User: A lone phenylalanine is the only aromatic residue in this site on PqqD, the pyrroloquinoline quinone biosynthesis peptide chaperone from Tistrella. What does the surface around it want from a 64-residue minibinder?

Target: MNGGELPDPSARPRLARGVRLRQDPVRNRIILLAPESVIEANPSALAVLKACTGEVTIAAMAADLAARFGADRALVEADIRRLIADLVRRRLVVLA

Starting binder: METPLEIVKKMSPEERAEVKREARRYFRIMLRRAAAGELALDIRESGEAFNLQQYRDAINELEA

Backbone model:
Amino acid sequence: MNGGELPDPSARPRLARGVRLRQDPVRNRIILLAPESVIEANPSALAVLKACTGEVTIAAMAADLAARFGADRALVEADIRRLIADLVRRRLVVLA
Amino acid sequence: METPLEIVKKMSPEERAEVKREARRYFRIMLRRAAAGELALDIRESGEAFNLQQYRDAINELEA
């Protein structure tokens, strides 16, 4: 269960085809819309998902978010790698 | 109605520092929960998280 299962920090994640982010104005919740499902996302997951454009490496995401939130870059990078791995398993994100 | 920027302008430097510490702690907790598959929050947690993020962003703007 080590780093070999996690995406490389040079990977450039993007939302899978048909997956979109929306704010639910009625419930004031943030949702991830997939072709046949709705998945709620907490604010930290949303920050990562907004960066999943296929143009930003995981390393760059970690640098930006760690700076924005005053958190340790190495720890944020590790957590982003774990989150991206989970989203790939759920077919919500693809690596490019 | 007061904007997040108007609210944080009224804070002391000590209060702003506390918000930043809380935002850092909360960001990591929520990122770990998301990594564990706990993507959603209940309604109360969602409101608290949204407010904290807005205040953190407003402080960054103010002090830039």

Advisor: Every structure and outcome here is a prediction, with no binding measurement to back it. Each variant is compared with the baseline, the best design so far. Initially, the binder meets the target through helix 2, helix 3 and the loop between them.

User: What do L39I and S46K do to the binder?

Advisor: Loop residue L39 makes backbone hydrogen bonds with target N42, while S46 on helix 3 grazes target N28 and R29. Predicted affinity falls sharply. No reliable pose emerges; isoleucine's branching near the backbone may disturb the loop, but either substitution could be responsible.

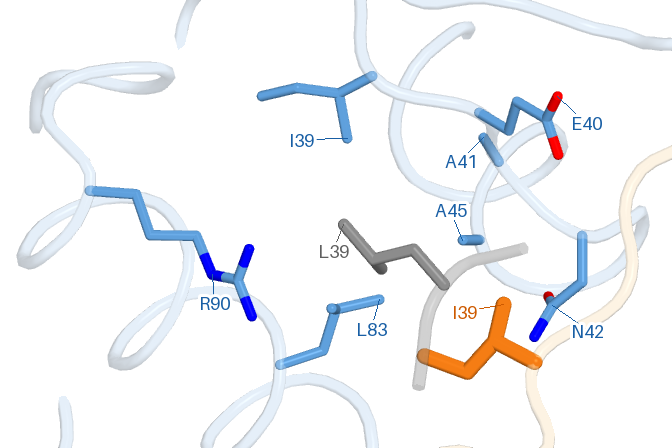
L39I overlaid on the baseline pose near target A41 and N42, with the old side chain gray, the new one orange and target residues blue. Dashes in these pictures mark polar contacts in a single prediction; some don't hold up in repeat predictions, and the text doesn't count them.

User: And A23L with L39F?

Advisor: A23 on helix 2 brushes target F69, and binder L39 bonds to target N42. The modelled interface deteriorates badly, leaving the binder's placement uncertain. Both side chains grow, so crowding at either position is plausible.

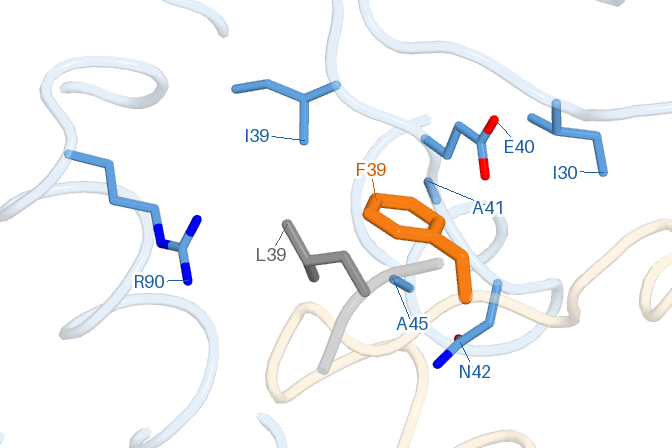
L39F overlaid on the baseline pose near target I39, N42 and R90.

User: How about L31E and A49P?

Advisor: L31 on helix 2 rests against target S44, V76 and D79, and A49 on helix 3 meets target P43. This pair is predicted to be very harmful. There is no dependable pose, but glutamate might repel target D79, and proline might break the helix.

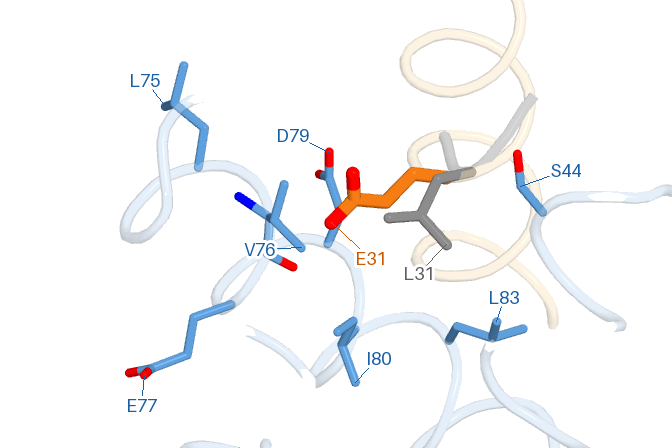
L31E overlaid on the baseline pose near target S44, V76 and D79.

User: What happens with A34Y and L39E?

Advisor: A34 on helix 2 nestles against target A45 and L83, while binder L39 pairs with target N42. Predicted affinity falls steeply, and the complex is unresolved. Tyrosine may be too bulky, or the loop may need its hydrophobic leucine.

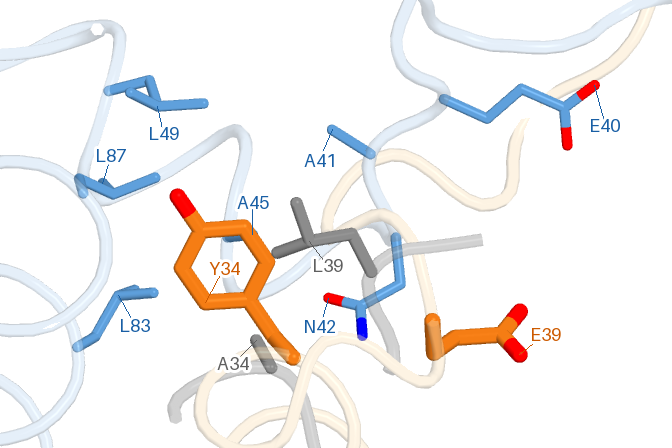
A34Y and L39E overlaid on the baseline pose near target N42, A45 and L83.

User: What about A40E with S46N?

Advisor: Loop residue A40 lies against target E40, and binder S46 only skims target N28 and R29. The modelled interface improves, so both substitutions enter the baseline. Binder E40 now touches target I39, and binder N46 reaches target P43. Binder L39 also gains target L87, and binder Q53 gains target P43. The pair seems to seat the region more snugly, though the credit cannot be divided.

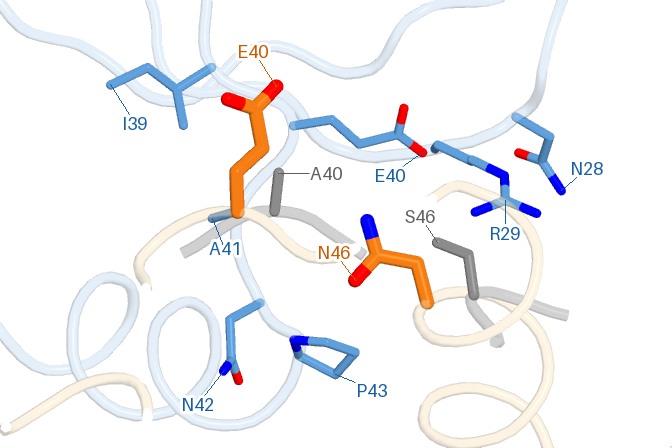
A40E and S46N beside target I39, E40 and P43.

User: What does L31Y do alone?

Advisor: Binder L31 sits among target S44, V76, D79 and I80. Tyrosine is predicted to be severely harmful, with no trustworthy pose. Its rigid, polar-tipped ring probably fits poorly in a space that accommodates leucine.

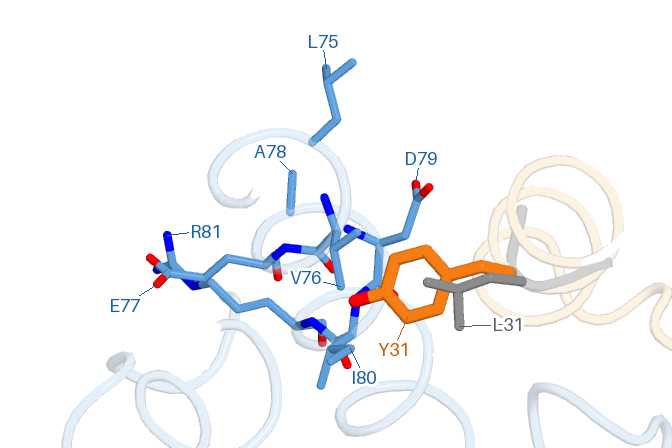
L31Y overlaid on the baseline pose near target V76, D79 and I80.

User: And A23L with E40R?

Advisor: Binder A23 lightly touches target F69, and binder E40 leans on target I39. There is a large fall in predicted affinity, and no clear binding arrangement. A23L recurs from another poor variant, which makes it suspect, but reversing the loop residue's charge could matter too.

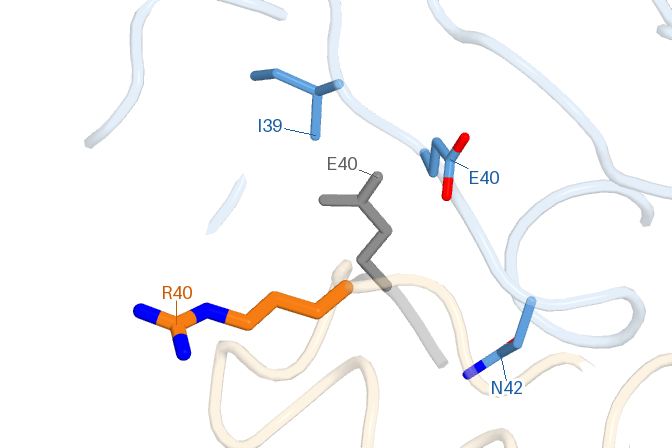
Binder E40R beside target I39, E40 and N42.

User: How do A35P and G47S fare?

Advisor: A35 on helix 2 contacts target D79, R82 and L83; G47 on helix 3 has no consistent partner. The modelled interface deteriorates greatly, with no credible pose. Proline lacks the amide hydrogen used in helical bonding and may distort helix 2, although serine's effect is not separated.

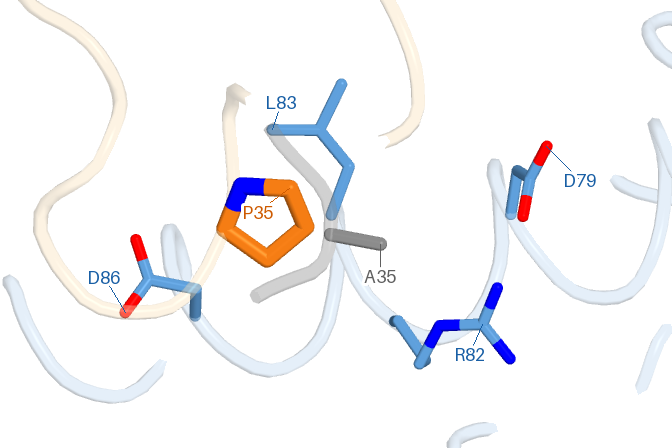
A35P beside target D79, R82 and L83.

User: What about Q53F?

Advisor: Q53 on helix 3 lies against target P43 and F69. Predicted affinity rises, and Q53F is carried forward. Phenylalanine keeps the same partners, so the gain probably comes from matching their nonpolar rings better than a polar amide can.

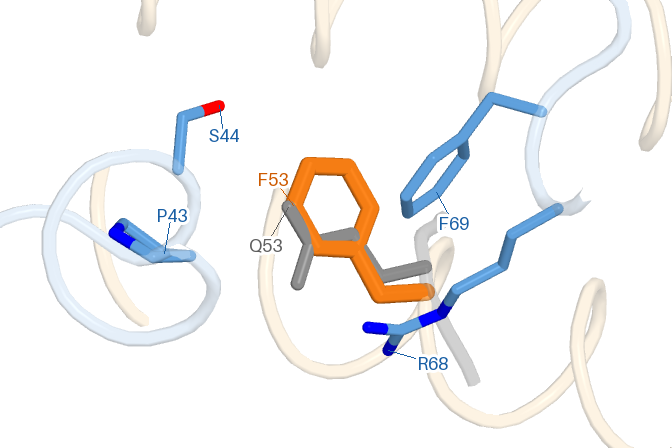
Q53F beside target P43 and F69.

User: What does I43R change?

Advisor: I43 on helix 3 makes only glancing contact with target R27, R29 and E40. The substitution is predicted to be helpful and joins the baseline. Arginine forms a salt bridge with target E40, which may outweigh repulsion from the nearby target R27 and R29.

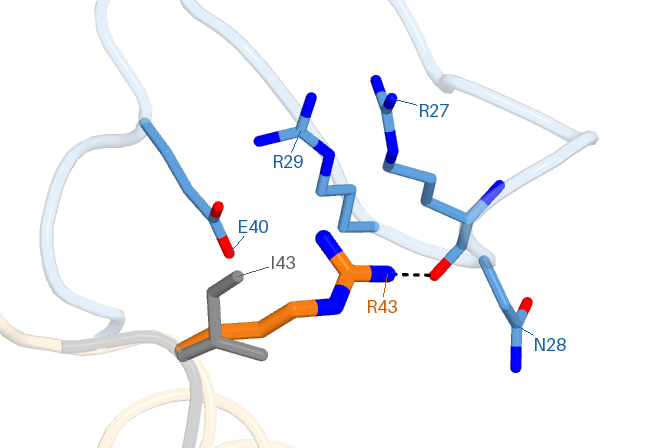
I43R beside target R27, R29 and E40.

User: And F53Y with N60E?

Advisor: Binder F53 covers target P43 and F69, while N60, farther along helix 3, hydrogen-bonds to the backbone of target R68. Predicted affinity falls a long way. Tyrosine retains both partners and adds a hydrogen bond to target S44, but glutamate makes no lasting contact, and binder R28 loses its salt bridge to target D79. Glutamate's inability to donate a hydrogen bond may be the problem, or the hydroxyl may shift the packing.

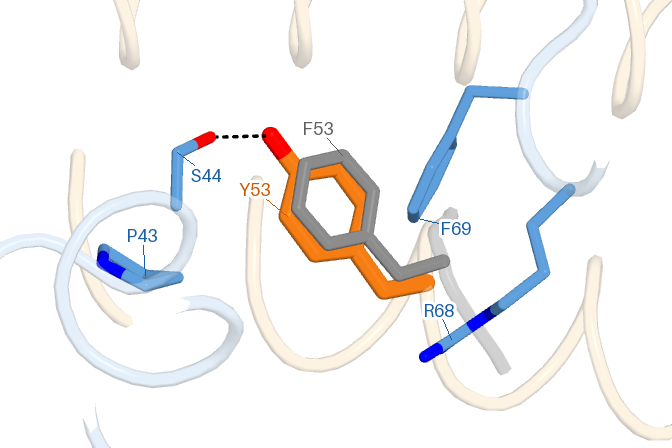
F53Y beside target P43, S44 and F69.

User: How about L41G with R56Y?

Advisor: Loop residue L41 touches target N42. R56 on helix 3 rests on target F69 and hydrogen-bonds to the backbone of target R68. The pair is predicted to be harmless but no real gain, so the baseline stays. Tyrosine reproduces both interactions, while glycine loses contact. Binder M30 gains target N42, and binder R24 shifts onto target F69, so gains and losses may cancel.

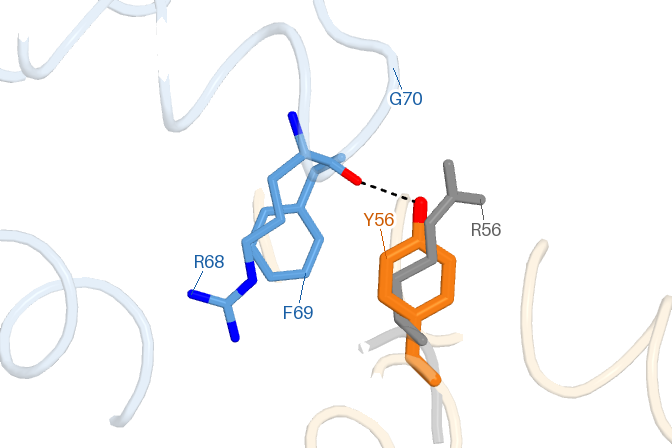
R56Y beside target R68 and F69.

User: What happens with R24Y?

Advisor: R24 on helix 2 lies along target loop residues G70 and A71. The modelled interface deteriorates sharply. Tyrosine settles on target F69 instead, and binder A23, F27 and L31 lose target F69, V76 and I80, respectively. The ring may lever helix 2 out of its seat.

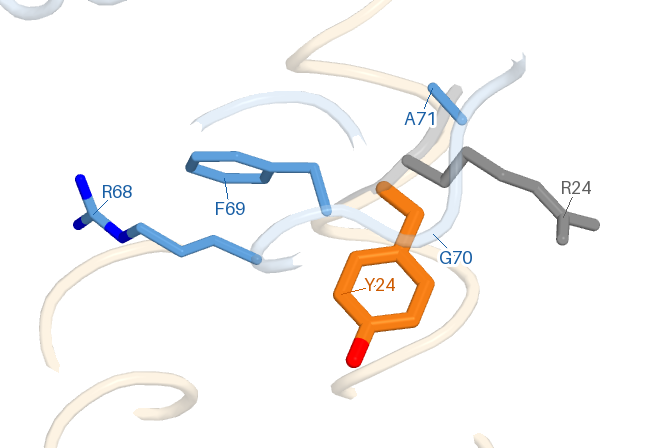
R24Y beside target F69, G70 and A71.

User: And R56L?

Advisor: Binder R56 engages both target F69 and the backbone of target R68. Predicted affinity falls. Leucine still touches target F69 but cannot make the hydrogen bond, and binder A23 and A35 lose some packing. Since tyrosine keeps that bond in a tolerated variant, this position seems to want a long side chain with a donor.

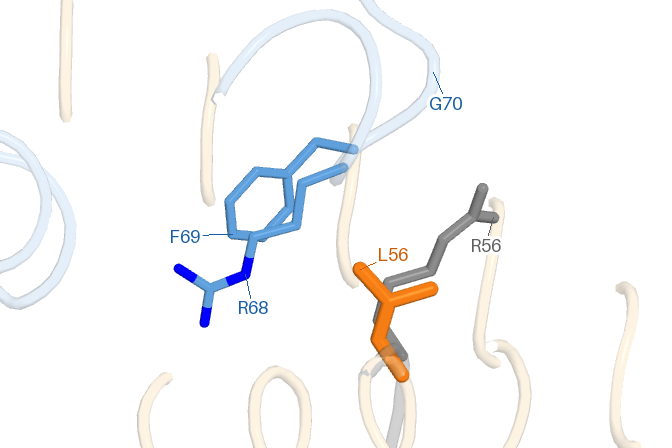
R56L beside target R68 and F69.

User: What do F27Y and L39R do?

Advisor: F27 on helix 2 fits among target S44, L65, F69 and V76. Binder L39 lies against target I39, L87 and R90 and pairs with the backbone of target N42. The combination is predicted to be highly harmful, giving no convincing pose. Burying a hydroxyl could be costly, as could placing a positive charge beside target R90.

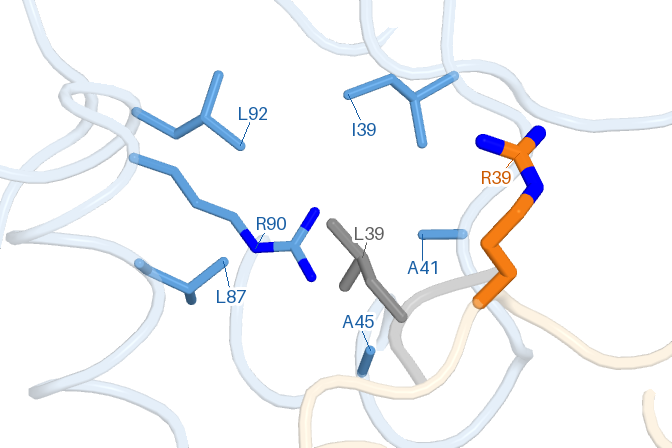
L39R overlaid on the baseline pose near target I39, L87 and R90.

User: How does F53M fare?

Advisor: Binder F53 spans target P43 and F69. With methionine, the modelled interface deteriorates. Both partners remain, but binder A23, M30 and A35 lose target F69, P43 and R82, respectively. As glutamine also trails phenylalanine, a flat ring probably braces this spot better than a flexible chain.

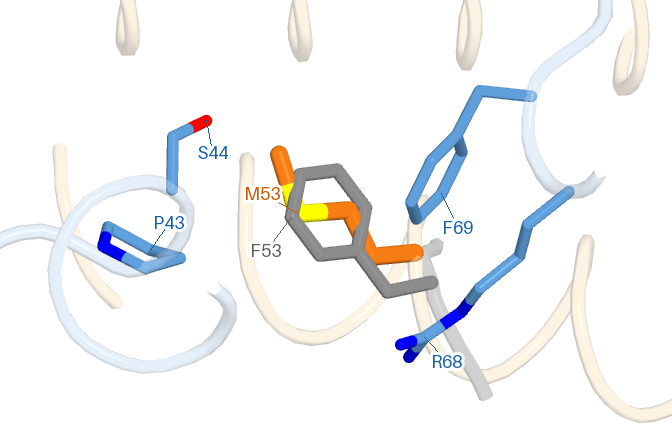
F53M beside target P43 and F69.

User: What about L41G with F50S?

Advisor: Binder L41 touches target N42, and F50 on helix 3 grazes target P43. Predicted affinity rises, and both substitutions are kept. Binder G41 and S50 merely skim target E40 and P43, respectively, so their own contacts do not explain it. Binder M30 gains target N42 and binder E40 gains target E40, although binder E38 loses its hydrogen bond to target N42. The loop may relax, but neither substitution is tested alone.

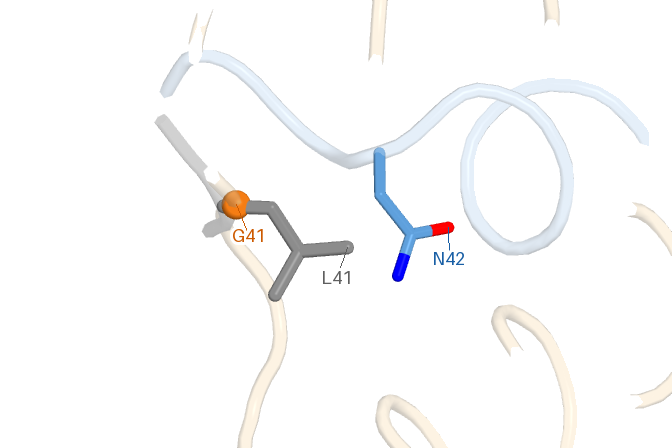
L41G beside target N42.

User: Which design is best overall, and what does this target want?

Advisor: The best carries A40E, L41G, I43R, S46N, F50S and Q53F. Its interface is confidently modelled, and its predicted affinity is far above that of the start.

Final binder: METPLEIVKKMSPEERAEVKREARRYFRIMLRRAAAGELEGDRRENGEASNLFQYRDAINELEA

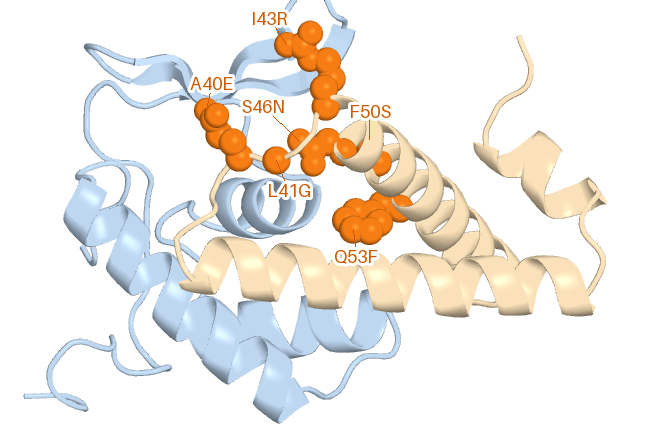
The final complex, with the target pale blue, the binder pale orange and side chains that differ from the start as orange spheres.

The predictions favor a nonpolar core: binder F27 and F53 around target F69, binder L31 against target V76 and I80, and binder L39 against target I39 and L87, its backbone paired with target N42. They also favor keeping binder R24 beside target A71 and, less certainly, small alanines at binder positions 23, 34 and 35.

At the rim, they favor hydrogen-bond donors at binder positions 56 and 60 for the backbone of target R68, whose charge pairs with binder D57. Binder E40 and N46 help as a pair, as do G41 and S50. Arginine is preferred at binder position 43, although its salt bridge is absent from the final model.

The predictions argue against tyrosine at binder positions 24 and 31, methionine at 53 and leucine at 56. On the weaker evidence of paired substitutions, they also discourage replacing binder L39, putting charge into the core or adding proline to the contacting helices.